A nanobody against an ABM domain-containing protein

A proline near the end of a helix was the landmark of this site, with residues from the nanobody's CDR1 and CDR2 gathered around it. The target was an ABM domain-containing protein, of which the sequence used may be a single domain. All structures and binding changes described here came from computer predictions, not measurements.

Target sequence: MIYEIALLPIHPTHVDTFTHAFAEVAPLLSRAKGHVSHVLAQGIESPHQFNLIVQWQTLEDHAPGFEASEDHQVFMAHLTPYFSEEPTVYHVQGGAFETHAPTSPGGARLDDNRPTP

Starting nanobody (VHH): QVQLVESGGGLVQAGGTLKLSCAASGSISSIDQLAWYRQAPGKQRELVASINTVDITIYADSVKGRFTISKDNAENTLYLRMNSLKPEDTAVYYCKALTFSDSRWRSYWGQGTQVTVSS

The predicted pose of the binder on its target:
């Protein structure tokens, strides 16, 4: 499985409009041949830095596949106004995320009473 | 490679108008965004306005309604029309191109043009 990591630096004053623009064009990414899943994640340490993380079946599905498509042209046309610096894009190979069921809150019985002094 | 050359800066009184130009040459078909930035003495460089290949624009709040970014694709030239200039607009103005080719993003900068607004 291939993960695309795209580091997207966004103008600080246009973060909200960027996320709206992404939502409008995200279907073009989702329908791309070889797309498995994606997330647009905002940086915590750098709130103007976004990470677009995309799972692709193959590297070639992203580049040159999606990058050469007409959908990519439209996708980029709606996002590039917001880039404050050069995006950085790289790929890694790995498995799916391991997931665990969340631990249920509380384990106390309903009739459990706090001790009194 | 992209080369950018700014012109049109100068001294103007407050309330005045200037038009900056930025001539682009080289591998210009790869340009995805053109922008104006400015840097005042002792301050960080800041966005003024940007425009992309389909004419989507954004502006800094401080210039919105006063400045207009535009481009002429036939002349490969970026413009900034600056109306109602204030002393706070005094800065070196830089043209920037953001390119995407061969799966790589790159920025190119002009050398800058000085704009001075006297009170």
């Amino acid at each position: 499985m291939i993960y695309e990591i795209a580091l997207l630096p966004i103008h600080p004053t246009h973060v909200d409009t960027f996320t709206h623009a992404f939502a409008e064009v995200a279907p073009l990414l989702s329908r791309a041949k070889g797309h498995v899943s994606h997330v647009l994640a905002q940086g915590i340490e750098s709130p103007h830095q976004f990470n677009l993380i995309v799972q692709w079946q193959t590297l070639e599905d992203h580049a040159p596949g999606f990058e050469a498509s007409e959908d990519h042209q439209v996708f980029m046309a709606h996002l590039t106004p917001y880039f404050s610096e050069e995006p950085t894009v790289y790929h890694v190979q790995g498995g799916a995320f391991e997931t665990h069921a969340p631990t249920s809150p509380g384990g106390a019985r309903l009739d459990d009473n706090r001790p009194t002094p | 490679q992209v080369q950018l050359v700014e012109s049109g800066g100068g001294l103007v009184q407050a309330g005045g108008t200037l038009k900056l130009s930025c001539a682009a040459s080289g591998s210009i078909s790869s340009i995805d965004q053109l922008a104006w930035y400015r840097q005042a003495p002792g301050k960080q460089r800041e966005l003024v306005a940007s425009i992309n290949t389909v004419d989507i624009t954004i502006y800094a709040d401080s210039v919105k309604g006063r400045f207009t970014i535009s481009k002429d694709n036939a002349e490969n030239t970026l413009y900034l029309r600056m109306n109602s200039l204030k002393p706070e607009d005094t800065a070196v103005y830089y043209c920037k191109a953001l390119t995407f080719s061969d799966s790589r993003w790159r920025s190119y900068w002009g050398q800058g043009t000085q704009v001075t607004v006297s009170s």

Residues are numbered sequentially along each chain, without an antibody numbering scheme. In the starting model, CDR2 lay along the target helix carrying Ala77, His78, Pro81 and Tyr82, while CDR3 covered the following loop from Phe83 to Pro87 and reached Glu67. Each step introduced a mutation into the incumbent, the best design up to that point.

1. Seemingly, the N52W variant's predicted affinity was far lower than the incumbent's. Asn52, in the nanobody's CDR2, had rested against the target's Pro81 and hydrogen bonded to Thr80 and the backbone of Ala77. With tryptophan there, the complex could no longer be modelled reliably. A residue so close to a helix backbone probably had no room for an indole ring, and the starting design stayed in place.

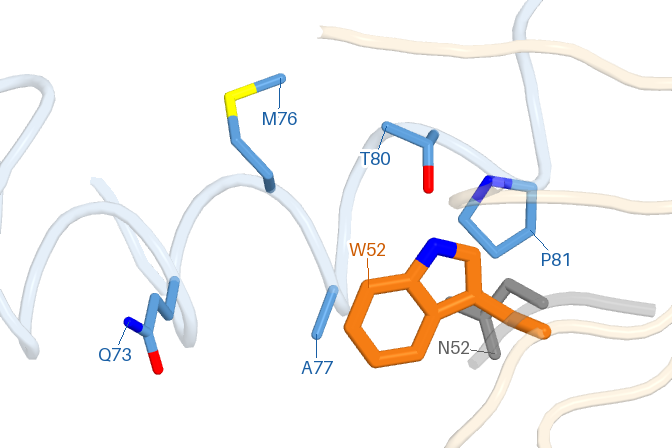
N52W beside target residues Ala77, Thr80 and Pro81, with the old side chain in gray, the new one in orange and the target's residues in blue. Throughout, dashed lines are the polar contacts of just the one model drawn; the text goes by what most predictions agree on, which may be fewer bonds.

2. One would expect the S107M variant to bind about as tightly as the incumbent. Ser107, in CDR3, had hydrogen bonded to the target's Glu86 through both its hydroxyl and its backbone. Methionine kept the backbone bond and lay along Glu85 and Glu86, and the nanobody's Leu98 also reached Glu85. The extra contact may have offset the missing hydroxyl, or the hydroxyl may have mattered little. Serine was retained.

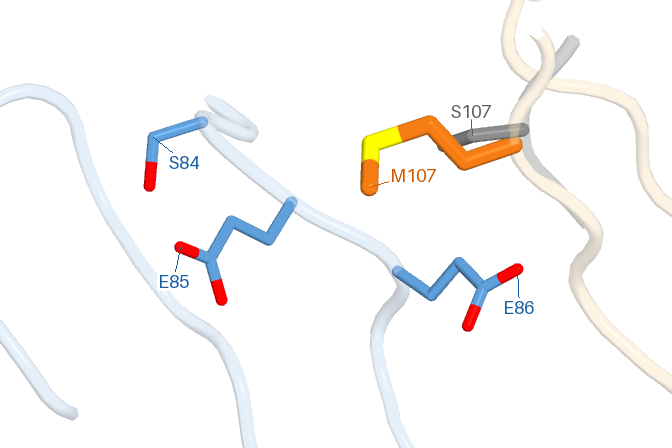
S107M with target residues Ser84, Glu85 and Glu86.

3. Binding was evaluated for Y59W, which was predicted neither to help nor to hurt. Tyr59, in CDR2, had only grazed the target's His14. Trp59 formed a backbone hydrogen bond to that histidine, and the nanobody's Asp32 settled against Thr80. A backbone bond requires no particular side chain, so the larger ring apparently offered the target little. The mutation was not kept.

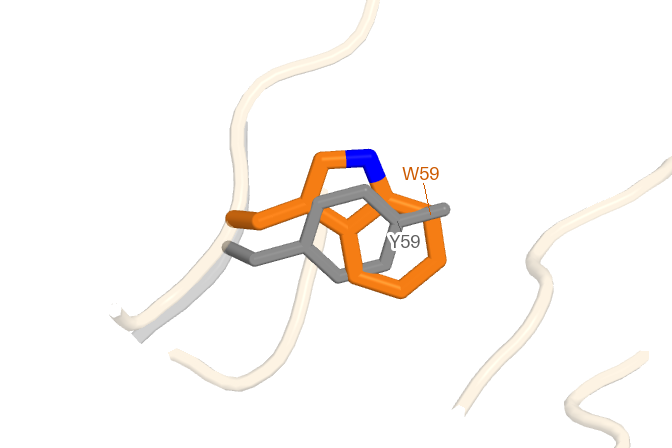
Y59W, with no target residue near enough to be drawn.

4. The N52T variant's predicted affinity seemed much the same as the incumbent's. Threonine still touched the target's Pro81 but lacked the asparagine's hydrogen bonds to Ala77 and Thr80. Elsewhere, the nanobody's Gln33 lost its bond to the Pro81 backbone and its Phe100 met the target's His72. The even outcome suggested that a compact side chain could stand in for the amide, though asparagine remained in the incumbent.

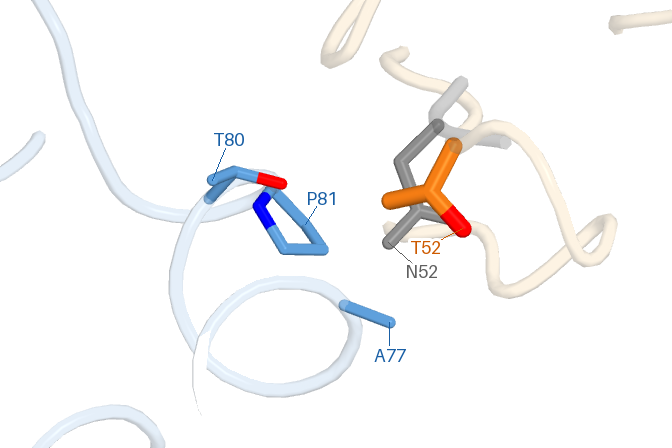
N52T with target residues Ala77, Thr80 and Pro81.

5. One would expect the I58H variant to bind more weakly than the incumbent, and it was set aside. Ile58, in CDR2, had nestled against the target's His14, Pro81 and Tyr82. Histidine hydrogen bonded to His14 but left the other two. Although Phe100 again reached the target's His72, the nanobody's Gln33 lost its bonds to the Pro81 and Phe83 backbones, and Ser50 lost its bond to Pro81. A polar ring seemed a poor substitute for an aliphatic side chain fitted among these target rings.

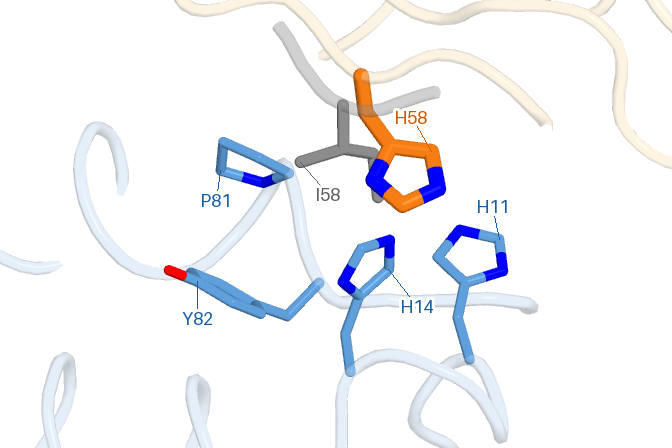
I58H with target residues His11, His14, Pro81 and Tyr82.

6. When S107Y was evaluated, it hurt predicted binding severely and was discarded. No dependable binding mode emerged to replace the one in which Ser107 held the target's Glu86. Methionine had been tolerated here, so neither added size nor loss of the serine hydroxyl was a sufficient explanation. More likely, a rigid aromatic ring could not adapt to the space beside Glu85 and Glu86 as a flexible chain could.

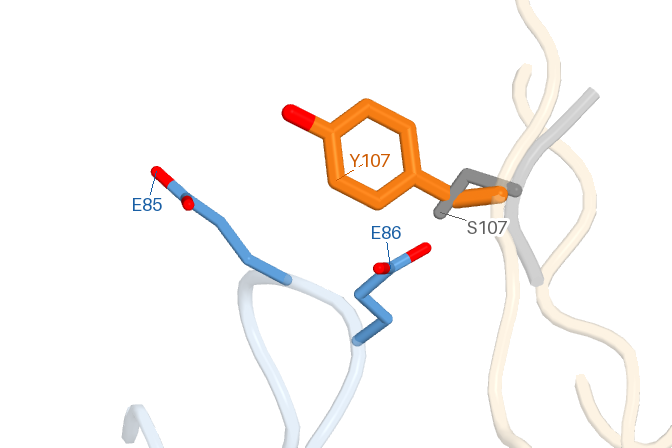
S107Y with target residues Glu85 and Glu86.

7. The S103K variant appeared to have a higher predicted affinity and became the incumbent. Ser103, in CDR3, had hydrogen bonded to the target's Glu67, whereas lysine made no persistent contact. The nanobody's Phe100 also left Glu67, and its Trp105 left Thr80. These losses did not explain the gain. A positive charge near an acidic surface could have helped at a distance, but no stable salt bridge was seen.

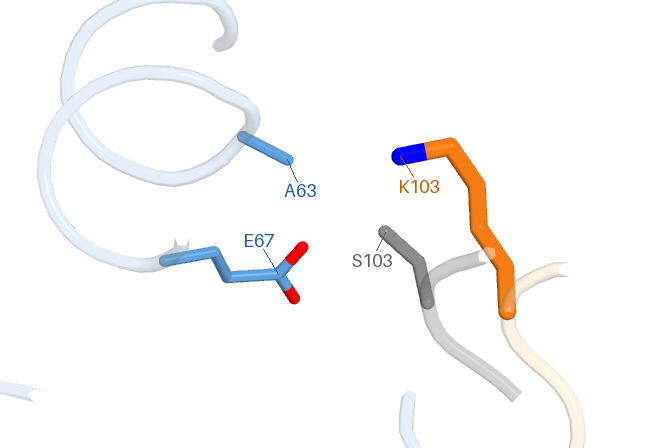
S103K with target residues Ala63 and Glu67.

8. The W105F variant would be expected to bind far more weakly than the new incumbent. Trp105, in CDR3, had spread across the target's Met76, Phe83, Glu86 and Pro87, a largely hydrophobic patch between helix and loop. With phenylalanine, the nanobody's placement became uncertain. Aromatic character alone was evidently insufficient, perhaps because only the larger indole could span the patch. Tryptophan stayed.

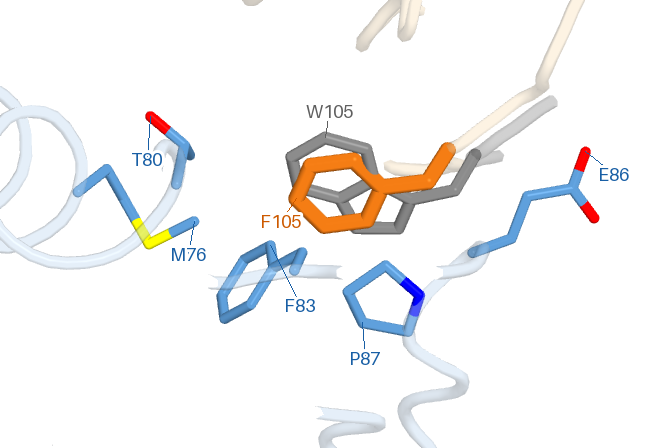
W105F with target residues Met76, Thr80, Phe83, Glu86 and Pro87.

9. Evaluation of I58V showed a large loss of predicted binding, and it was rejected. Valine touched the same target residues as isoleucine, namely His14, Pro81 and Tyr82, and the nanobody's Ile56 even added a contact with Ala77. The contacts therefore gave no account of the drop. Possibly the side chain, one carbon shorter, reached the same neighbors while filling the space between them less well.

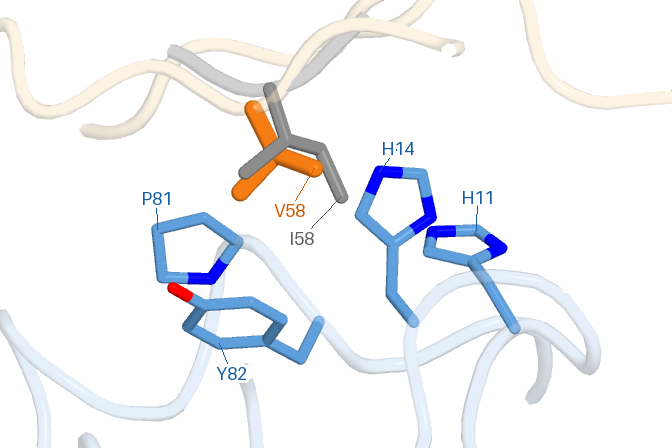
I58V with target residues His11, His14, Pro81 and Tyr82.

10. The I58Y variant's computed affinity also looked far lower than the incumbent's. The isoleucine's fit against the target's His14, Pro81 and Tyr82 gave way to a complex that could not be predicted with any assurance, plausibly because tyrosine was too bulky. With smaller, more polar and larger replacements all faring worse, this spot seemed to select for shape as well as hydrophobicity. Ile58 was kept.

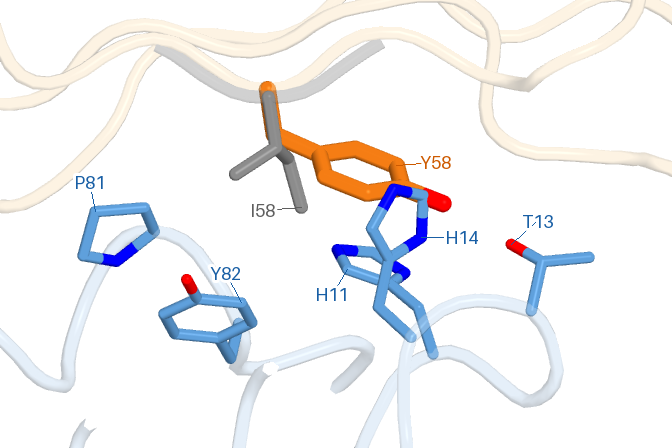
I58Y laid onto the earlier design's pose, with target residues His11, His14, Pro81 and Tyr82.

11. One would expect the K103G variant to bind less tightly than the incumbent, so lysine was retained. Lys103 had no lasting partner, and glycine merely brushed the target's Glu67. The nanobody's Trp105 regained Thr80, while its Ser107 lost close packing with Glu86. Lysine had now outperformed both serine and glycine, consistent with a benefit from its charge, although an effect on the conformation of CDR3 was equally possible.

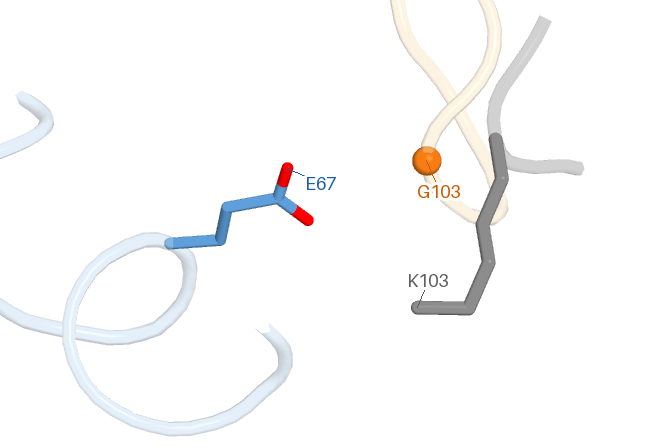
K103G with target residue Glu67.

12. Binding was evaluated for D32T, which was predicted to hurt it badly. Asp32, in CDR1, had only skimmed the target's Thr80, and threonine did the same, leaving the loss unexplained by contacts. The aspartate may have helped shape the loop that presented the neighboring Gln33 to the target backbone. It remained in the incumbent.

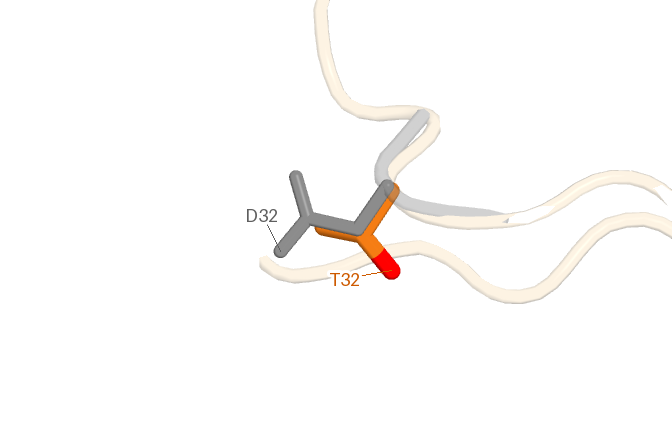
D32T, with no target residue within drawing range.

13. Seemingly, the N52S variant had a higher predicted affinity, and it took over as the incumbent. Serine gave up the asparagine's hydrogen bond to the target's Thr80 but kept the one to the Ala77 backbone, and it sat against both Ala77 and Pro81. Around it, the nanobody's Gln33, Ser50 and Val54 gained close contact with Thr80, Pro81 and Ala77, respectively, though Gln33 lost its bond to the Pro81 backbone. The small side chain probably let CDR2 settle closer to the helix. That reading also fitted tryptophan's large penalty and the even result for threonine, which was compact but missed the Ala77 bond.

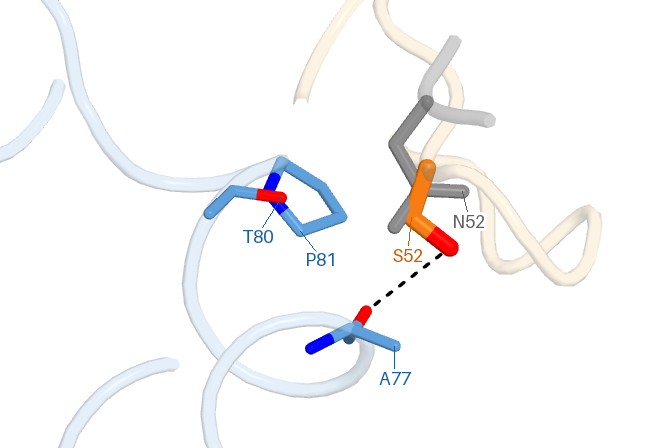
N52S with target residues Ala77, Thr80 and Pro81.

14. The L98E variant would be expected to bind much more weakly than the incumbent and was dropped. Leu98, in CDR3, had leaned on the target's Phe83 and Glu86, and the glutamate variant had no well-defined position on the target. The mutation presumably removed a hydrophobic partner from Phe83 while bringing a negative charge close to Glu85 and Glu86.

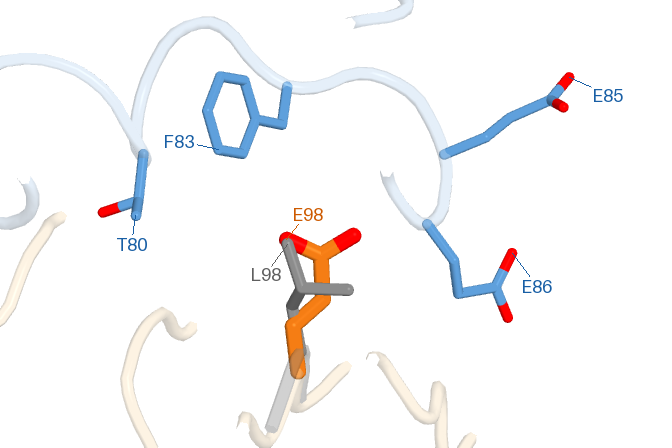
L98E laid onto the earlier design's pose, with target residues Thr80, Phe83, Glu85 and Glu86.

15. On evaluation, S30G helped predicted binding and was carried forward. Neither serine nor glycine at this CDR1 position held a contact with the target, and the only change noted was that the nanobody's Trp105 drew away from Thr80. The contacts offered no reason for the improvement. Glycine permits backbone angles unfavorable to other residues, so it may have eased CDR1 into a more suitable conformation.

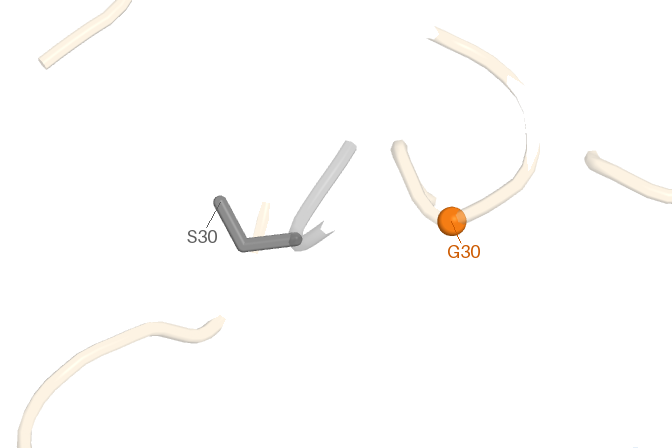
S30G with the old binder laid onto the new pose and no target residue close enough to be shown.

16. The S107G variant's predicted affinity appeared about equal to the incumbent's, which stayed unchanged. Glycine lost the serine's side-chain interactions with the target's Glu86 but preserved the backbone hydrogen bond, while the nanobody's Phe100 and Trp105 regained Glu67 and Thr80. Serine, methionine and glycine had all shared that backbone bond, suggesting that it mattered more than the side chain, provided the latter fitted.

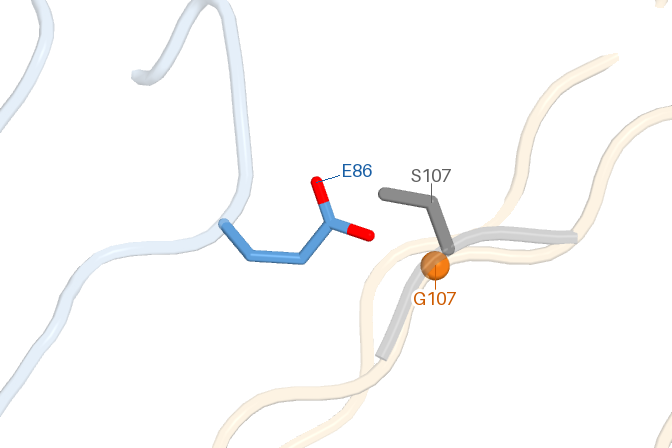
S107G with target residue Glu86.

The best design overall carried S30G+N52S+S103K. It was predicted to bind far better than the starting nanobody, and its interface was modelled with confidence.

Final nanobody: QVQLVESGGGLVQAGGTLKLSCAASGSISGIDQLAWYRQAPGKQRELVASISTVDITIYADSVKGRFTISKDNAENTLYLRMNSLKPEDTAVYYCKALTFSDKRWRSYWGQGTQVTVSS

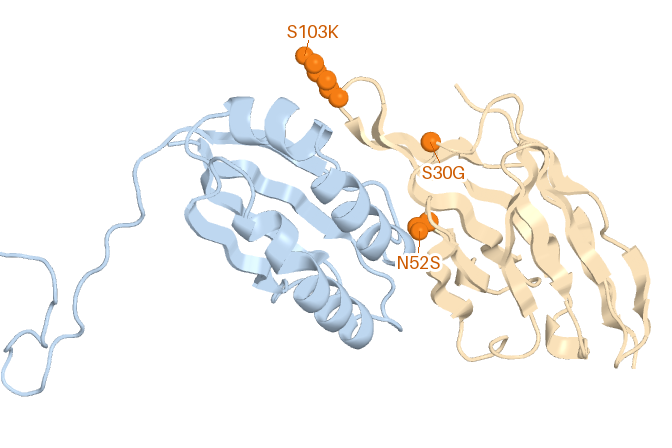
The whole final complex, with the target in pale blue, the nanobody in pale orange and the side chains that differ from the start as orange spheres.

The predictions favored a binder that fitted closely around the target's Pro81 and engaged the exposed backbone nearby. In the final model, the nanobody's Gln33 hydrogen bonded to the backbones of Thr80 and Phe83, Ser50 to that of Pro81, and Lys96 to that of Ser84, though none of these three nanobody positions was varied. Nanobody position 52 did best with a small serine that could bond to the Ala77 backbone. The hydrophobic contacts called for particular shapes, with isoleucine at 58 against the target's His14, Pro81 and Tyr82, leucine at 98 against Phe83, and tryptophan at 105 across Met76, Phe83 and Pro87. Position 107 seemed mainly to need its backbone bond to Glu86.

At the margins of the interface, the predictions preferred glycine at nanobody position 30, aspartate at 32 and lysine at 103, for reasons the contacts did not reveal. They disfavored bulky rings at 52, 58 and 107, trimming the hydrophobic side chains at 58 and 105, a polar replacement at 58, and a negative charge at 98 beside the target's Glu85 and Glu86.